Editing a nanobody against a Ryr domain protein

The target is a ryanodine receptor Ryr domain-containing protein from Alphaproteobacteria.

Target sequence: MNSDSFQESLNSIARTVHEAVRAWSTAHGQSDIPNWDDAPEWMRASTYESVVRVIENAGMSGRELHQFWVEEKMRDGWQYGPTKSSEARAHPLMIPFDELPVTERLKDDLVVAIVRALTRQEGDILEPVFRPETIND

Starting nanobody, numbered sequentially along the chain: QVQLQESGGGLVQPGGSLRLSCAASGSRLLGSIVGWYRQAPGKQREPVAISPLIRLLEYAEPVKGRFTISRDNAQNKVYLQMNSLKPEDTAVYYCWLKNYLTKEESWGQGTQVTVSS

Computed backbone of the complex, before any changes:
Amino acid sequence: MNSDSFQESLNSIARTVHEAVRAWSTAHGQSDIPNWDDAPEWMRASTYESVVRVIENAGMSGRELHQFWVEEKMRDGWQYGPTKSSEARAHPLMIPFDELPVTERLKDDLVVAIVRALTRQEGDILEPVFRPETIND
Amino acid sequence: QVQLQESGGGLVQPGGSLRLSCAASGSRLLGSIVGWYRQAPGKQREPVAISPLIRLLEYAEPVKGRFTISRDNAQNKVYLQMNSLKPEDTAVYYCWLKNYLTKEESWGQGTQVTVSS
């Protein structure tokens, strides 16, 4: 296994997810998310975490992805607040999935769908040939 | 900041088994590729087992079928089960992490494994 090749593939998936979410959010007027290269390290790390969770959990839904995100935020001392504030560790999306605006629920589904498309269809996501092109080359 | 501490090494007879453990602090395993390397006296440090994901595992040829890497992301621990040990497995074994995002590598202090009659 070439760990550098795996890591490059994972980074490409994470970048793709981030940019898709950014485009989605912009189209829905929700936030001004920096591009991948300008995103703070914690934001890129959060994307990696989401990607890895989807890869390792073949049946994961957007609902479950959101729940993991909330649990991580709580573990880091965050709580619900009507306005996002890093200083206060408050986030308006720390609410149950079913209370999220439709656009936010669809965003989580979008993340799941992208990761699955880029890592092959379900059922083969965790094959030893995660990078088939690398092995066939 | 990231600290890795190995344990479980020792003296064992050929054909025996040992289980190495590595406790990580200062970083979460979920965000990292993990692995085990070893260094025998007078030789270069070499990879033994690498796990980019819980279910993606790579082994050096000499240890395939005898060694098994695993990880427990919740407890932040990495393991190496070593069976059918041979004298040529004698080495200091190091736990290793490589962060997915930053590519930063972290190493443990090492634990001695000695396989001798």

All structures and binding changes here come from a prediction model's assessment of each variant, and none is measured.

The first variant changes P to G at position 52, in the binder's CDR2. Predicted affinity falls sharply. The proline rests against the target's F6, whereas with glycine the model cannot place the binder reliably. Glycine has no side chain to cover an aromatic ring and makes the backbone more flexible, and either effect could contribute. The starting design remains the running best.

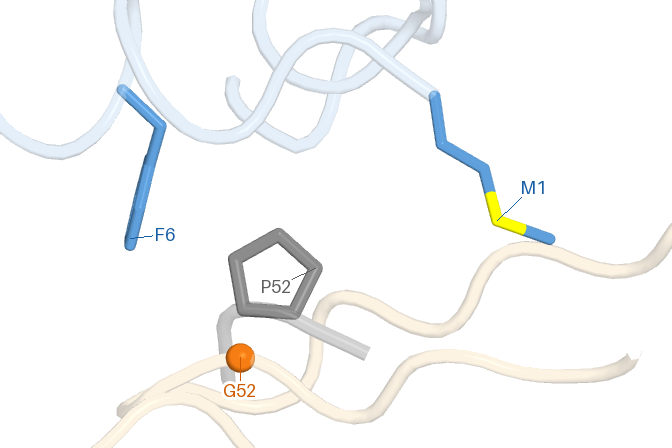
P to G at position 52 near target M1 and F6, with the old side chain gray, the new one orange and target residues blue. The close-ups each come from a single predicted structure, whose polar contacts are dashed; the description keeps to bonds found in a majority of the models.

The next variant combines L to I at position 30 in CDR1, P to L at position 52, and K to R at position 98 in CDR3. Predicted affinity rises. Where the binder's L30 touches only target E49, I30 also reaches V52 and R53 on the same helix. Binder L52 keeps the contact with target F6 and adds S3. Binder R98 preserves the salt bridge to target D4 and the hydrogen bond to Q7, though it loses the packing on Q7. Broader nonpolar contact plausibly helps, but no edit can be credited alone. All three enter the running best.

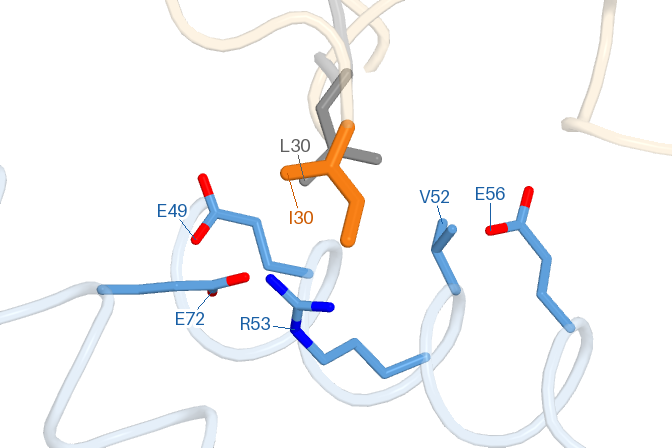
L to I at position 30, with target E49, V52 and R53.

Changing Y to F at position 100, in CDR3, makes predicted affinity fall. Either ring lies against target F6, L10, Y48 and V52, a largely hydrophobic patch spanning two helices, and the backbone hydrogen bond to target Q7 persists. The contacts do not explain why removing the hydroxyl costs anything here. Tyrosine stays.

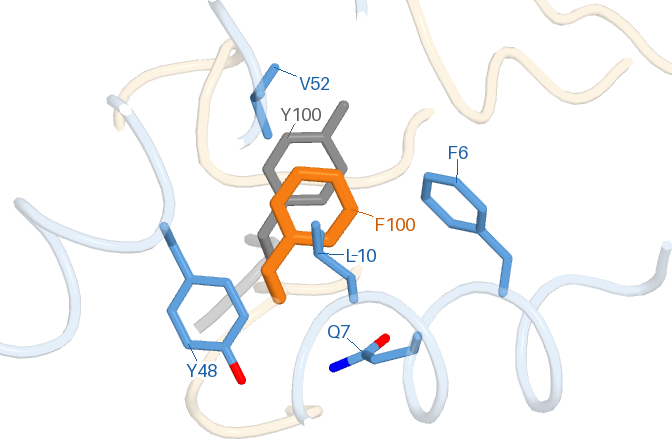
Y to F at position 100, with target F6, Q7, L10, Y48 and V52.

With E to I at position 58, in CDR2, predicted affinity holds steady. The glutamate lies against target F130, while the isoleucine meets I135 in a shifted pose. Trading one contact for another seems to bring no net benefit, and the edit is not kept.

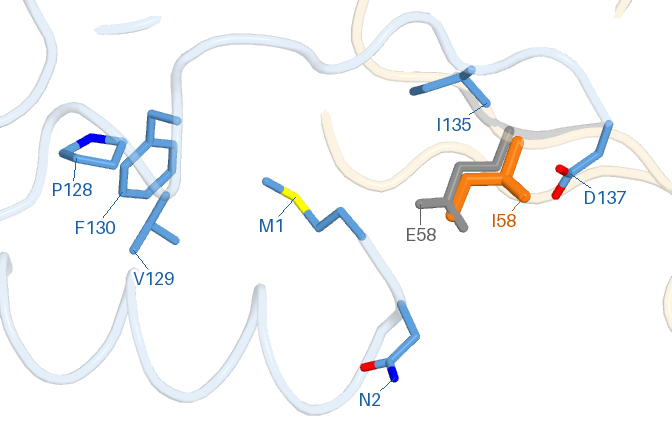
E to I at position 58, with nearby target residues including F130 and I135.

The next edit is R to A at position 28, in CDR1, and predicted affinity falls. The arginine forms salt bridges with target E49 and D76 and leans on R75. Alanine, short and uncharged, makes no lasting contact. The pose moves too: binder E58 gains target M1, but binder I30 leaves V52 and R53, and binder I33 leaves S3. The charge pairing may therefore help position the whole loop, and R28 is retained.

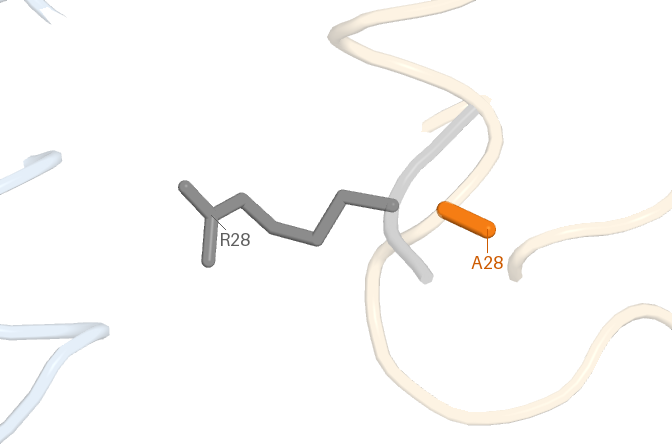
R to A at position 28, with the old binder laid onto the new pose and no target residue close enough to draw.

Three CDR2 edits come together: L to K at position 53, I to R at position 54, and R to N at position 55. Predicted affinity falls steeply, and no dependable pose emerges. In the running best, binder L53 packs against target F6, V52 and E56, while binder I54 and R55 both hydrogen bond with target E56, each bond involving backbone. Putting lysine against a partly hydrophobic surface may be costly even with an acid nearby, although the edits cannot be separated. None is kept.

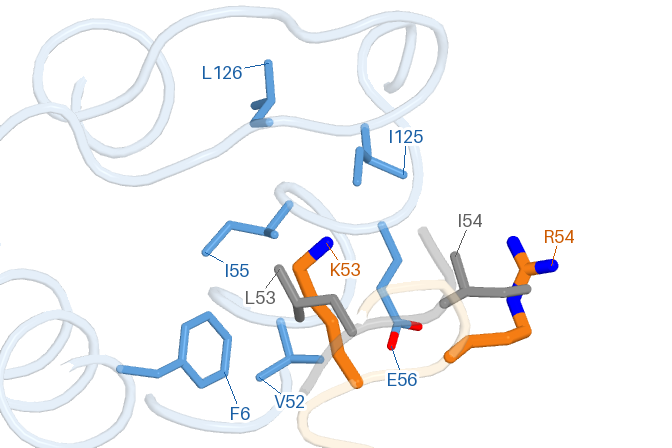
L to K at position 53 and I to R at position 54, near target F6, V52 and E56.

When G becomes I at position 31, in CDR1, predicted affinity rises. The glycine has no stable contact, but isoleucine reaches target Y48 and E49. It probably fills unused space along the helix, where an aromatic ring and the carbon stem of a glutamate offer nonpolar surface. The gain comes even though binder R28 loses its salt bridge to target D76 and approaches the like-charged R53. This variant becomes the running best.

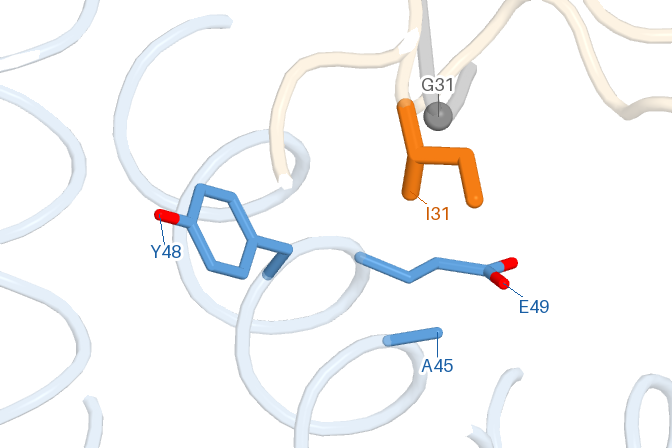
G to I at position 31, with target A45, Y48 and E49.

The next variant carries L to V at position 56, R to Y at position 98, and N to Y at position 99. There is a large fall in predicted affinity, with no trustworthy pose to inspect. Beforehand, binder L56 touches target F6, R98 binds target D4 and Q7, and the backbone of N99 hydrogen bonds to Q7. Valine has less reach than leucine and tyrosine cannot form a salt bridge, so several contacts may suffer at once. The edits are dropped.

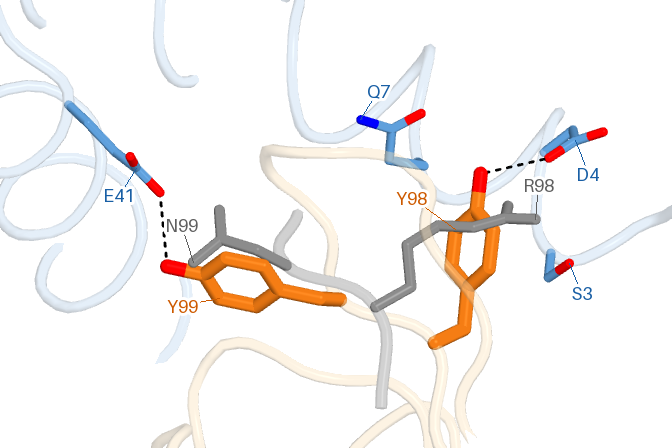
R to Y at position 98 and N to Y at position 99, near target S3, D4, Q7 and E41.

With R to L at position 55, E to D at position 58, and Y to R at position 100, predicted affinity falls a long way. Binder L55 lacks the arginine's hydrogen bond to the backbone of target E56. In a shifted pose, binder position 58 moves from grazing target M1 and N2 to resting on P128 and F130. Binder R100 contacts target Q7, L10 and Y48 but misses F6 and V52, and binder I31 and I33 also lose packing. A charged, flexible chain is probably a poor substitute for a ring on this patch, though the other edits may share the cost. The running best stands.

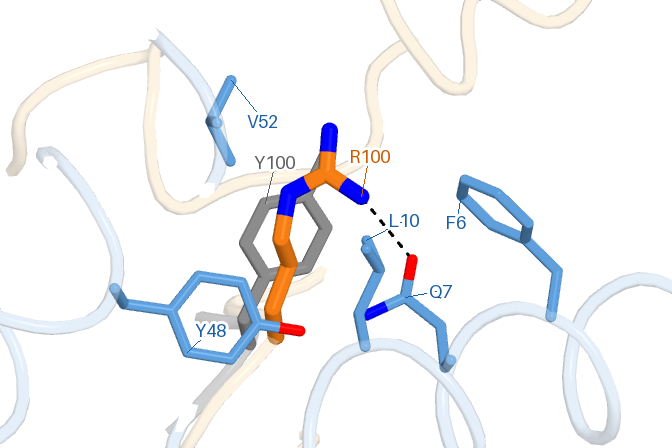
Y to R at position 100, with target F6, Q7, L10, Y48 and V52.

Another variant introduces R to Y at position 28, I to W at position 30, and R to Y at position 98. Predicted affinity falls markedly. Binder Y28 offers target E49 a hydrogen bond in place of a salt bridge, and Y98 contacts target Q7 but leaves D4 unpaired. Binder W30, for all its bulk, touches the same target residues as isoleucine. Contacts gained and lost elsewhere complicate the picture, but the missing charge pairs are a likely cause. Nothing is carried forward.

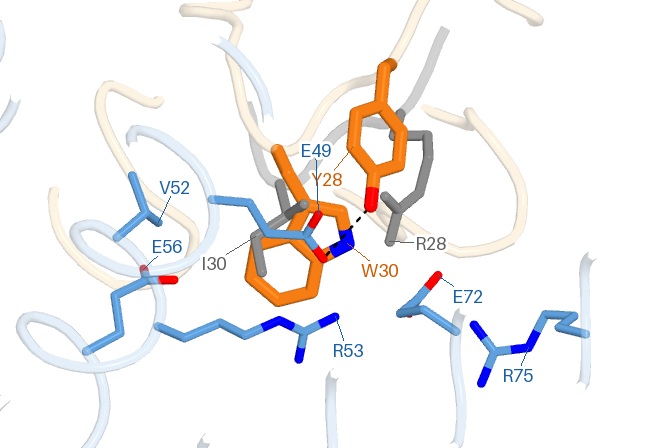
I to W at position 30 and R to Y at position 28, near target E49, V52, R53 and R75.

Reverting I to L at position 30 leaves predicted affinity essentially unchanged. Both side chains cover target E49, V52 and R53, while binder R28 gains a salt bridge to target E72 and binder L53 loses target V52. The two isomers appear interchangeable in this setting, which cautions against crediting I30 for the earlier gain. Isoleucine remains in the running best.

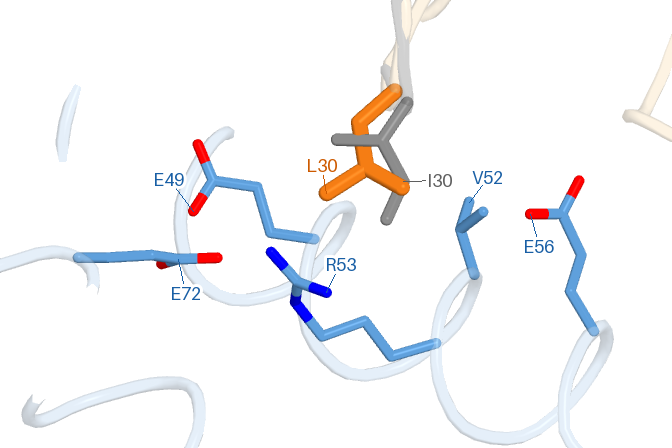
I to L at position 30, with target E49, V52 and R53.

Next come E to I at position 58 and two CDR3 edits, L to V at position 101 and K to E at position 103. Predicted affinity rises. Binder I58 packs on target M1 and I135, where glutamate only brushes M1 and N2. Binder V101 gives up target E41, keeps R44, A45 and Y48, and adds a backbone hydrogen bond to R44. Binder E103 settles against target Q7, which lysine hardly reaches, and hydrogen bonds to N11. Binder R55 also gains target I125, although R98 loses its hydrogen bond to Q7 and I30 and I33 shed some packing. Since I58 alone made little difference earlier, the CDR3 edits may matter more, but neither is isolated. All three join the running best.

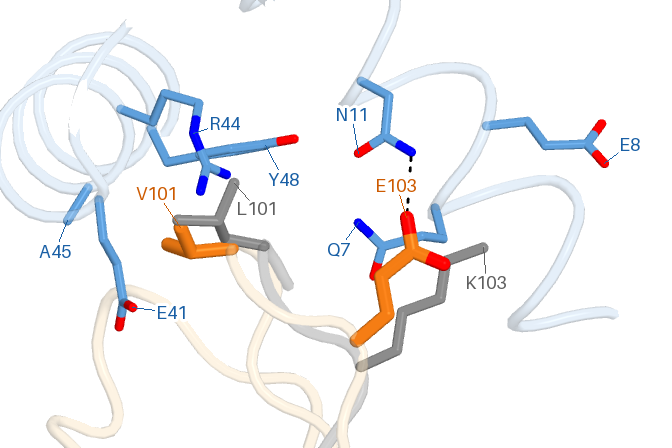
L to V at position 101 and K to E at position 103, near target Q7, N11, R44, A45 and Y48.

After T to N at position 102, in CDR3, predicted affinity stays about level. Threonine rests on target E41 and asparagine only skims it, but binder V101 picks up that contact, perhaps compensating. Threonine is kept.

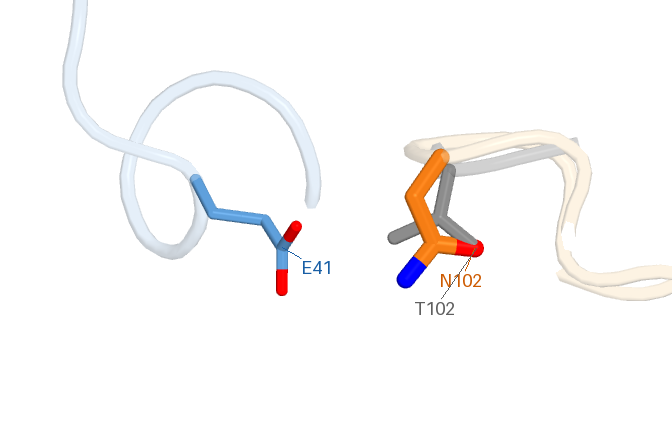
T to N at position 102, beside target E41.

A variant with R to S at position 28, I to L at position 31, and R to Y at position 98 shows a steep fall in predicted affinity. Binder L31 keeps target Y48 and E49 and adds A45. However, S28 loses the salt bridge to target E49, and Y98 trades the one to D4 for contact with Q7. Binder Y100 also loses its hydrogen bond to target Q7 and its packing on V52. Again the loss accompanies removal of both arginines, so it says little about leucine at 31. The running best is unchanged.

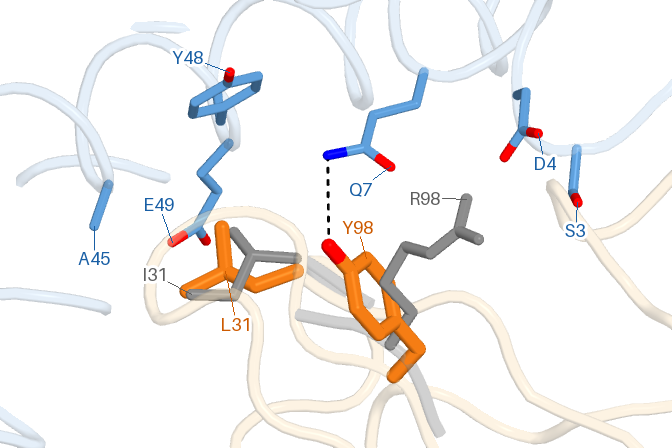
I to L at position 31 and R to Y at position 98, near target D4, Q7, A45, Y48 and E49.

Combining L to R at position 57 in CDR2, R to N at position 98, and Y to G at position 100 makes predicted affinity fall. Binder position 57 has no persistent contact either way. Binder N98 loses target D4 and scarcely reaches Q7, while G100 abandons the hydrophobic patch and makes only a backbone hydrogen bond to target N11. The lost ring and charge probably outweigh small gains elsewhere, such as binder R28 pairing with target E72. These edits are discarded.

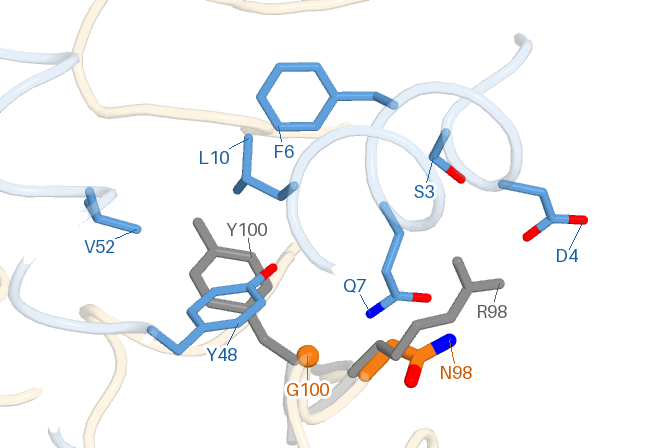
Y to G at position 100 and R to N at position 98, near target D4, F6, Q7, L10, Y48 and V52.

The edit Y to F at position 100 is now made on the current running best, and predicted affinity barely moves. Phenylalanine keeps target F6, L10, Y48 and the backbone hydrogen bond to Q7 but loses V52, while binder V101 gains target E41. The same edit was unfavorable earlier, so the hydroxyl's value seems to depend on the surrounding design. Tyrosine is retained.

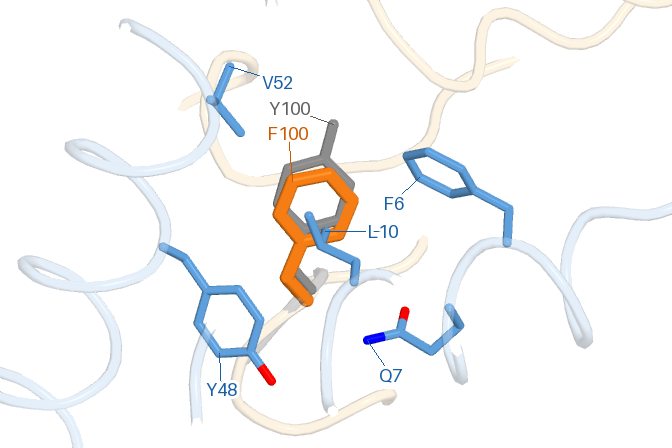
Y to F at position 100 in the later design, with target F6, Q7, L10, Y48 and V52.

The best design overall is the variant that introduced V101 and E103. It carries I30, I31, L52, I58, R98, V101 and E103 in place of the starting residues. Its predicted affinity is far above that of the start, and its interface is modelled with confidence.

Final sequence: QVQLQESGGGLVQPGGSLRLSCAASGSRLIISIVGWYRQAPGKQREPVAISLLIRLLIYAEPVKGRFTISRDNAQNKVYLQMNSLKPEDTAVYYCWLRNYVTEEESWGQGTQVTVSS

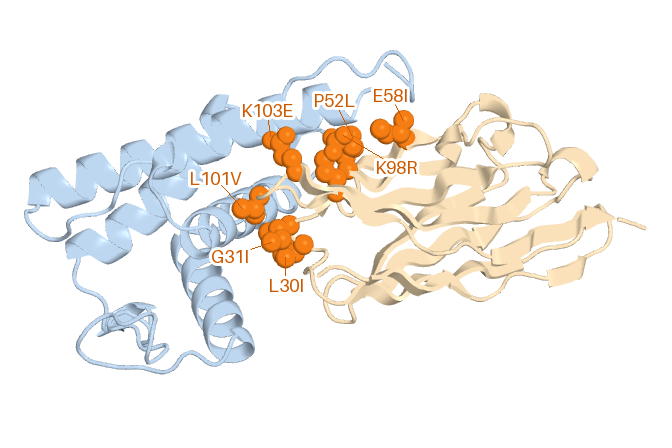
The final complex, with the target pale blue, the binder pale orange and side chains that differ from the start as orange spheres.

The predictions favor a binder that covers the target's helical patch of F6, L10, Y48 and V52 with nonpolar side chains. An aromatic ring suits binder position 100, with tyrosine the safer choice, and leucines at binder positions 52, 53 and 56 surround target F6. In CDR1, position 30 accepts isoleucine or leucine, and isoleucine at 31, against target Y48 and E49, is the one edit that raises predicted affinity by itself.

Around this core, the predictions favor arginine at binder position 28 for target E49 and a positive residue at 98 for target D4, although 98 is only ever changed alongside other positions. Binder I54 and R55 supply hydrogen bonds to target E56, and I58, V101 and E103 are supported as a group. The changes to avoid are glycine at binder position 52, removal of the charge at 28, and combinations that neutralize 98, take the ring from 100 or put positive charges at 53 and 54.